Mutating an antibody Fv against ribosomal protein bS18

The starting design is an antibody Fv modelled against a helix and nearby loops of small ribosomal subunit protein bS18 from Prochlorococcus marinus. All structures and binding effects here are computed, not measured.

Target sequence: MPNSIFKKQLSPIKPGDPIDYKDVELLKKFITERGKILPRRMTGLTSKQQRDLTLAVKRARIVALLPFVNPEG

Starting design: VH: QVQLQQSGPRLVRPSQTLSLTCAISGDSISSGSALWSWIRQSPSRGLEWLGRTYLDGSWENEYAVSVKSRITVNPDTSRNQFTLQLNSVTPEDTALYYCARTLARRKEIRIDYWGQGTLVTVSS VL: QSALTQPASVSGSPGQSITISCTGTSSDELDLELVTWYQQHPDKAPKVLLYYVNKRASGVSSRFSGSKSGNTASLTISGLQAEDQADYHCSSLGRDVEWVFGGGTKLTVL

Here is the predicted structure of the unmutated complex.
């Protein structure tokens, strides 16, 4: 059977793999155009992965690799 | 140009709250890509980052672990300033206190403007 | 002890080159690609020299250069001048997005 039965993987980040704040292309998959981090129900990440993603995105913003979120208005 | 002007008392008694204000001119505290920090310097510990406030969708704060239980940094957008409150001070908190702006834009991150410094002595 | 270690002092003669090191304890806690160097003359606030290891701030002489190898970042001052006598600090951003400073290095120009 040529079809992959592993298409059910919902996350591009394997358990235990680090989330690198410098990997901007990876981080952009988990944020909106405005820069908001997608909620866990949409990312499909574990609780630990979601926390690590949040820290990586925050770190990337502080070092100017990602933009800050604009205020509503 | 951007200027940071500090104010506040220079003598604080132990167990009291140290309060300092940093007034900003030439920039807005609500500007994107800027983080507003307090840093102190003493002979025994050198430079020590204490905490910051910045606007990232909403106002955010980060504090150094060493002072996290005692520190508050607040923006005041109407007066274009931010404050430091450090509770329950001891003589170990005697230091030269600086407010500072960290620029984080266009792949630049650096503390590019510093206040004039306020030497705060904690003594009976 | 700071998570960034600097020598307490270094010295050099005018015209020479000197190097100040800044060594981290663990790459998991600090990313040395974010190292920033500051110069501080007596009674003055620190002034940024380099950021992102080797990028010079506006108005900073090309005599100041930076590098990184492994867990150590370095500031090199070439063509040493009397005005370079100052304290030098390194910093980086920690995992919990806190700024961490080294202990500082006093440079004496002989």
């Amino acid at each position: 059977m040529p079809n992959s039965i592993f298409k059910k993987q919902l996350s591009p980040i394997k358990p235990g793999d680090p989330i690198d704040y410098k990997d901007v292309e990876l981080l952009k998959k988990f944020i909106t155009e405005r820069g908001k981090i997608l909620p866990r129900r949409m990312t499909g990440l574990t609780s630990k992965q979601q926390r690590d993603l949040t820290l990586a995105v925050k770190r990337a913003r502080i070092v100017a690799l990602l933009p800050f979120v604009n205020p509503e208005g | 140009q951007v200027q940071l002007q500090q104010s506040g008392p220079r003598l604080v008694r132990p167990s009291q709250t140290l309060s300092l204000t940093c007034a900003i001119s030439g920039d807005s505290i609500s500007s994107g890509s800027a983080l507003w920090s307090w840093i102190r310097q003493s002979p025994s510990r050198g430079l020590e980052w204490l905490g910051r406030t910045y606007l990232d969708g909403s106002w955010e704060n980060e504090y150094a672990v060493s002072v996290k239980s005692r520190i508050t940094v607040n923006p005041d957008t109407s007066r274009n300033q931010f404050t430091l409150q450090l509770n329950s001070v001891t003589p170990e908190d005697t230091a030269l206190y600086y407010c500072a702006r960290t620029l984080a834009r266009r792949k630049e991150i650096r503390i590019d403007y510093w206040g004039q410094g306020t030497l705060v002595t904690v003594s009976s | 002890q700071s998570a960034l270690t600097q020598p307490a002092s270094v010295s050099g003669s005018p015209g020479q080159s000197i190097t100040i090191s800044c060594t981290g304890t663990s790459s998991d806690e600090l990313d040395l690609e974010l190292v920033t160097w500051y110069q501080q003359h007596p009674d003055k606030a620190p002034k940024v020299l380099l950021y992102y290891v080797n990028k010079r701030a506006s108005g900073v002489s090309s005599r100041f250069s930076g590098s990184k190898s492994g867990n150590t970042a370095s500031l090199t001052i070439s063509g040493l001048q009397a005005e370079d006598q100052a304290d030098y600090h390194c910093s980086s951003l920690g995992r919990d997005v806190e700024w961490v400073f080294g202990g500082g290095t006093k440079l004496t120009v002989l």

Numbering is sequential along each chain. Heavy-chain Leu35 and Ile109 and light-chain Leu34 and Val97 surround target Ile62 and Val63. CDR-H2 lies along the target loop from Phe68 to Pro71, and acidic antibody residues pair with target Lys22, Lys58 and Arg61. Each trial is compared with the current lead, initially this design.

1. Light-chain Y52F is expected to make little difference and is set aside. In CDR-L2, Tyr52 hydrogen-bonds to the backbone of target Val63, whereas phenylalanine lacks the hydroxyl and only grazes that residue. The bond appears dispensable.

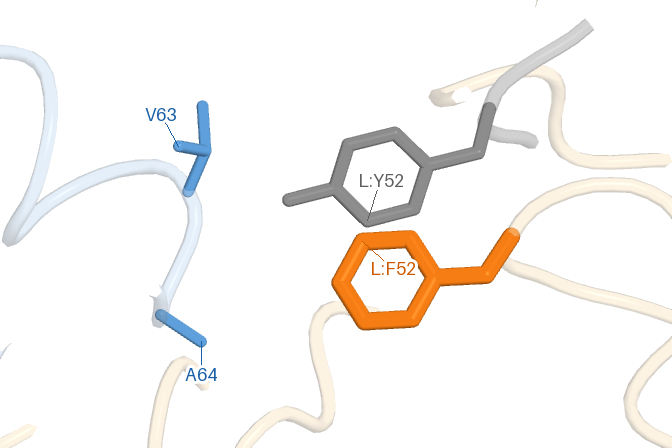
Light-chain Y52F beside target Val63 and Ala64, with the old side chain gray, the new one orange and target residues blue. Each close-up shows one of several predicted models, with close polar atoms joined by dashes; the description keeps to bonds found in a majority of the models.

2. Heavy-chain E108V leaves predicted binding about the same and is not kept. Both glutamate and valine at this CDR-H3 position barely reach target Ala64, so the side chain probably has little to act on.

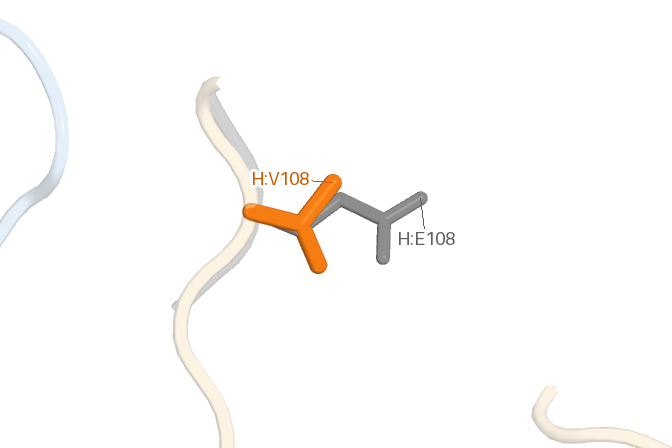
Heavy-chain E108V, with no target residue near enough to draw.

3. Heavy-chain Y54N is expected to hurt and is rejected. Tyr54 in CDR-H2 rests against target Phe68. A small polar asparagine would plausibly replace that aromatic contact poorly, but the mutant cannot be placed reliably on the target, so its contacts are unknown.

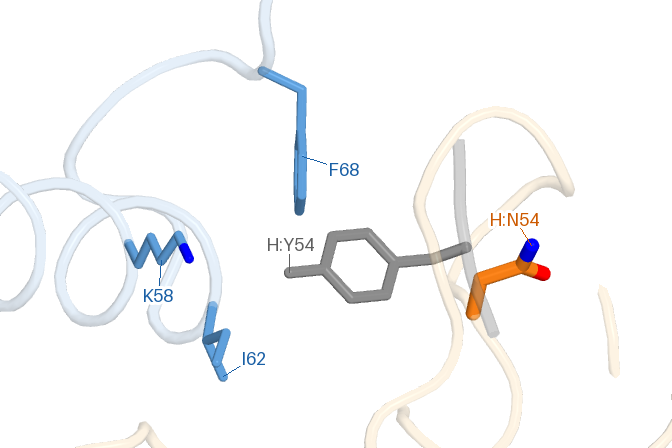
Heavy-chain Y54N with target Lys58, Ile62 and Phe68.

4. Together, heavy-chain G32S and light-chain L34F are expected to help, and both enter the current lead. Ser32 in CDR-H1 only brushes target Phe68, as glycine does. Phe34 in CDR-L1 keeps leucine's contact with target Val63 while offering a broader nonpolar face. Elsewhere, heavy-chain Lys107 gains a backbone-to-backbone hydrogen bond with target Ala64. Neither mutation can be credited alone.

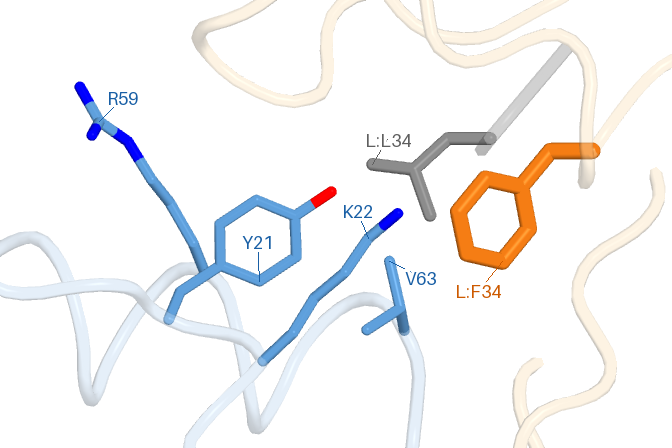
Light-chain L34F with target Tyr21, Lys22, Arg59 and Val63.

5. Combining heavy-chain A104L with light-chain F34Y is expected to be neutral, so the current lead stands. In CDR-H3, Leu104 packs against target Ile62 and Phe68, where alanine makes little contact. The more polar light-chain Tyr34, however, loses close packing on target Val63. A gain and a loss may cancel, though the trial does not separate them.

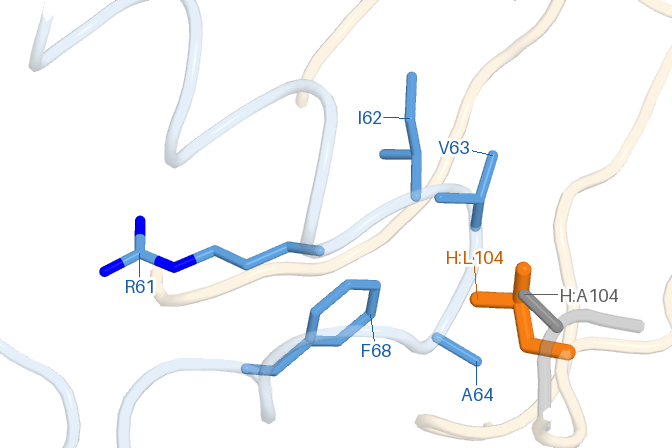
Heavy-chain A104L with target Arg61 through Ala64 and Phe68.

6. Heavy-chain L55F is expected to hurt binding and is dropped. Like leucine, phenylalanine contacts target Pro71, but its CDR-H2 neighbours suffer: Tyr54 and Asp56 lose packing on target Phe68 and Arg61, respectively, and Gly57 loses its backbone bond to target Val69. The larger ring may unsettle the loop's fit.

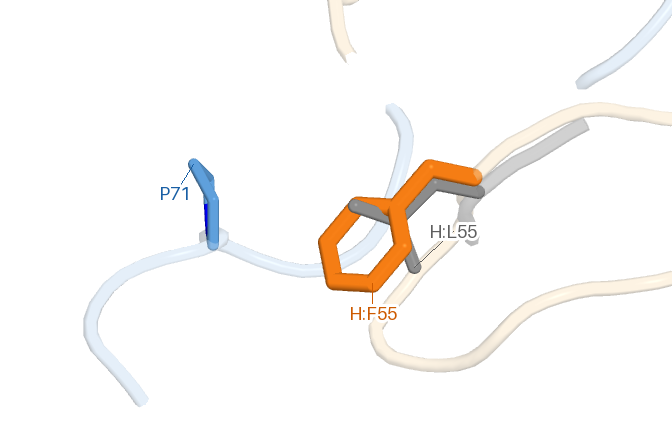
Heavy-chain L55F beside target Pro71.

7. Little change is predicted for light-chain D96W, which is not retained. Asp96 in CDR-L3 forms a salt bridge with target Arg59, while tryptophan instead lies against target Leu55. The nonpolar contact may roughly repay the lost charge pair.

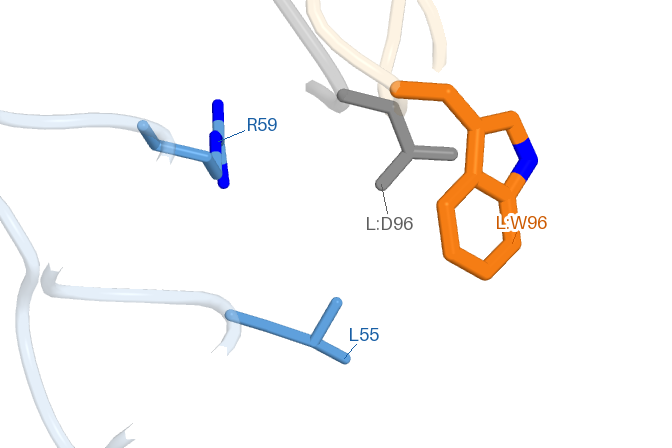
Light-chain D96W with target Leu55 and Arg59.

8. Heavy-chain D56Y, expected to hurt, is discarded. Aspartate packs against target Arg61 and Phe68, forms a salt bridge with that arginine and hydrogen-bonds to the backbone of target Val69. Tyrosine contacts target Lys58 and Phe68 and hydrogen-bonds to Arg61, but gives up the salt bridge and backbone bond, and neighbouring contacts shift. A short acidic side chain seems better suited here.

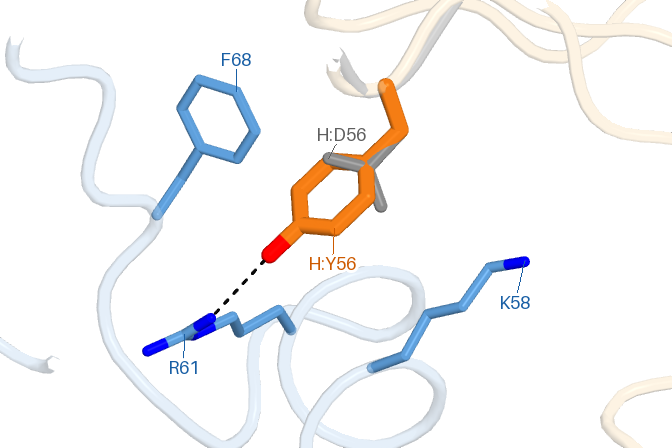
Heavy-chain D56Y with target Lys58, Arg61 and Phe68, the old binder laid onto the new pose.

9. Heavy-chain G57R is expected neither to help nor to hurt, and glycine stays. The backbone bond to target Val69 survives. Arginine adds packing on target Val69 and Lys36, but brings its positive charge close to that lysine, which may offset the benefit.

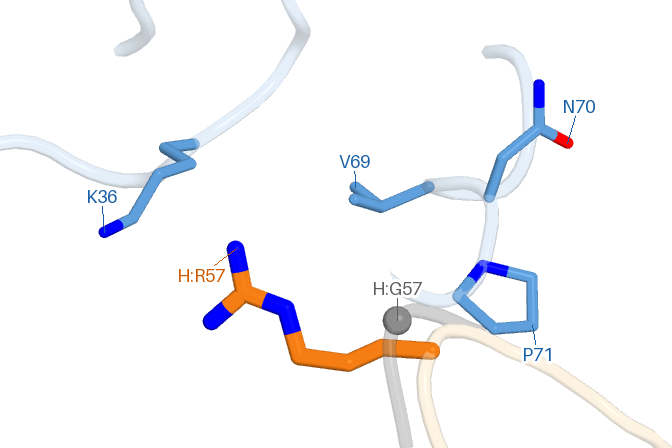
Heavy-chain G57R with target Lys36, Val69, Asn70 and Pro71.

10. Heavy-chain L55Y is expected to hurt, so leucine remains. Tyrosine only skims target Phe68 and Pro71, losing leucine's packing on the proline, and the bond from heavy-chain Gly57 to target Val69 disappears again. Both aromatic replacements fare worse, suggesting that this site accommodates a large ring poorly.

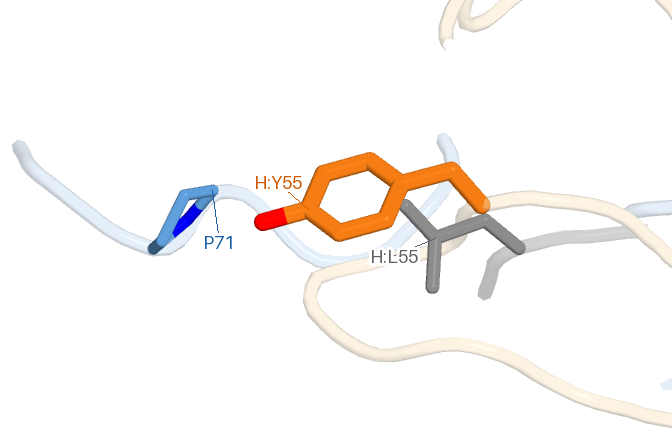
Heavy-chain L55Y beside target Pro71.

11. Heavy-chain A104S is expected to help and joins the current lead. Alanine scarcely meets target Ile62 and Ala64, whereas serine hydrogen-bonds to the backbone of both. Helix ends often expose unpaired backbone groups, and a small hydroxyl probably suits those at the end of this target helix.

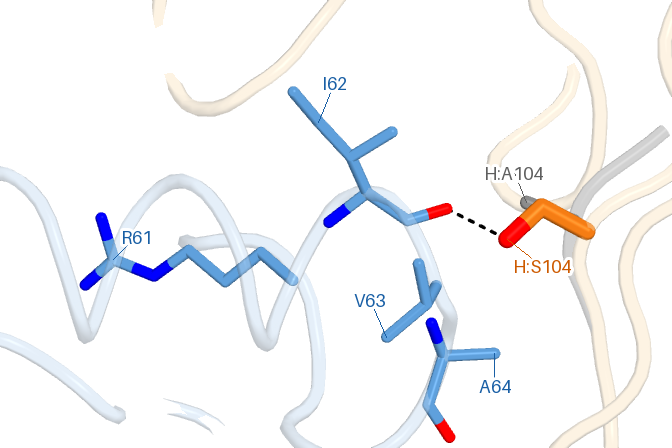
Heavy-chain A104S with target Arg61, Ile62, Val63 and Ala64.

12. Heavy-chain I109V is expected to help slightly and is carried forward. One carbon smaller, this CDR-H3 residue keeps its packing on target Val63 but releases Ile62. Heavy-chain Ser104 gains a bond to the backbone of target Arg61, and heavy-chain Leu35 packing on target Phe68, while two polar contacts elsewhere are lost. The trim may let neighbouring residues settle closer.

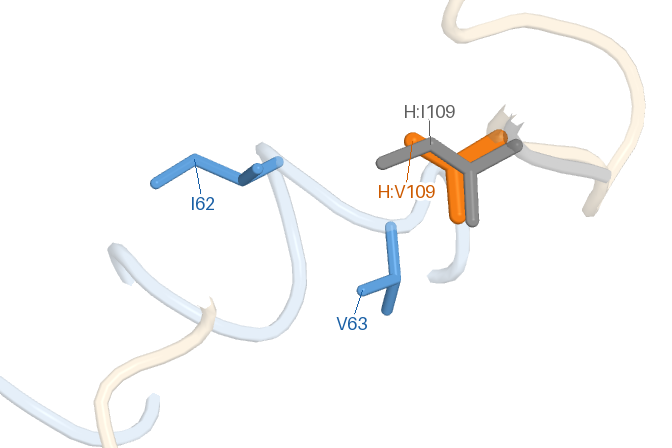
Heavy-chain I109V with target Ile62 and Val63.

13. With heavy-chain E108Q, predicted binding holds steady and the current lead is unchanged. Glutamine, like glutamate, sits at the fringe of target Val63 and Ala64. As with valine, removing the charge seems unimportant.

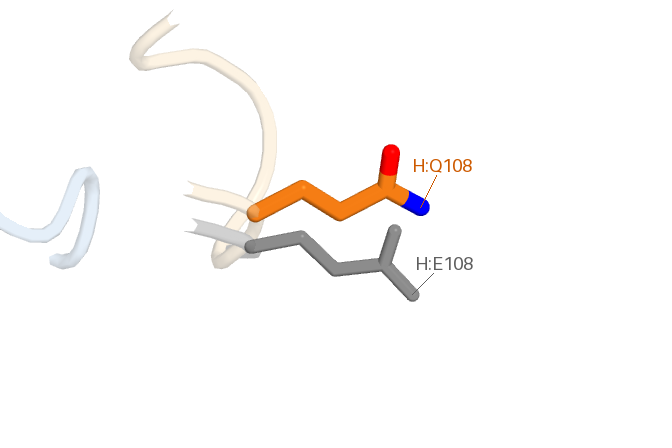
Heavy-chain E108Q, with no target residue close enough to show.

14. Heavy-chain A34S and E108Q together are expected to have little effect, and neither is kept. Position 34 in CDR-H1 remains marginal to target Phe68, as position 108 does to target Ala64. Heavy-chain Ser33 gains a hydrogen bond to target Glu72, but packing around target Ile62 thins.

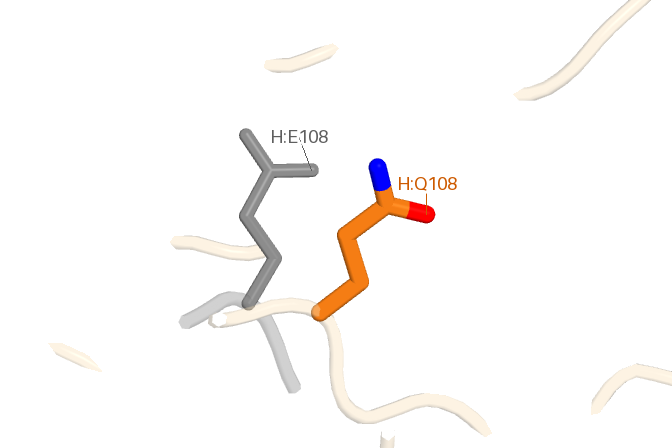
Heavy-chain E108Q from the paired mutations, with no target residue within drawing range.

15. Alone, heavy-chain A34S is expected to be neutral and is left out. Alanine grazes target Phe68, and serine makes no lasting target contact. Unlike heavy-chain Ser104, this hydroxyl apparently finds no partner across the interface.

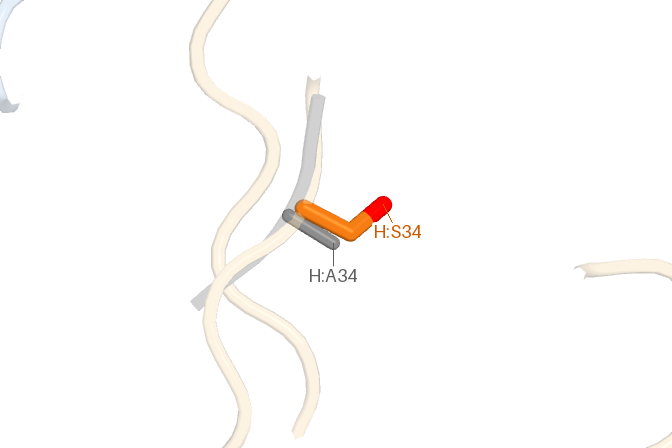
Heavy-chain A34S, with no target residue near enough to appear.

The best design comes from trial 12 and carries heavy-chain G32S, A104S and I109V with light-chain L34F. It is predicted to bind far better than the start, with moderate confidence in the modelled interface.

Final design: VH: QVQLQQSGPRLVRPSQTLSLTCAISGDSISSSSALWSWIRQSPSRGLEWLGRTYLDGSWENEYAVSVKSRITVNPDTSRNQFTLQLNSVTPEDTALYYCARTLSRRKEVRIDYWGQGTLVTVSS VL: QSALTQPASVSGSPGQSITISCTGTSSDELDLEFVTWYQQHPDKAPKVLLYYVNKRASGVSSRFSGSKSGNTASLTISGLQAEDQADYHCSSLGRDVEWVFGGGTKLTVL

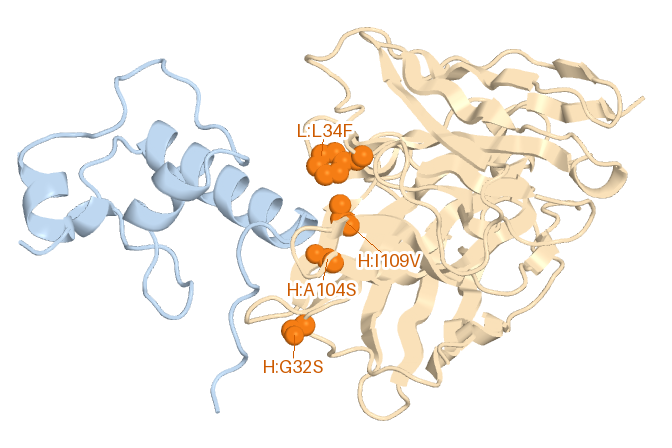
The final complex, with the target pale blue, the binder pale orange and side chains that differ from the start as orange spheres.

Against this target, the predictions favor nonpolar cover for its Ile62, Val63, Phe68 and Pro71. That cover comes from aromatic heavy-chain Tyr54 and light-chain Phe34, with aliphatic heavy-chain Leu35, Leu55 and Val109 and light-chain Val97. They also favor hydrogen bonds to the target backbone, notably from a small hydroxyl at heavy-chain position 104, alongside the backbones of heavy-chain Gly57 and Lys107. Acidic residues meet the surrounding positive charges: heavy-chain Asp56 and Glu60 pair with target Arg61 and Lys58, light-chain Asp31 and Glu33 with target Lys22, and the replaceable light-chain Asp96 with target Arg59.

The changes to avoid, by these predictions, cluster in CDR-H2: asparagine for Tyr54, an aromatic ring for Leu55 and tyrosine for Asp56. Little is expected from mutating heavy-chain Ala34 or Glu108, which hardly reach the target.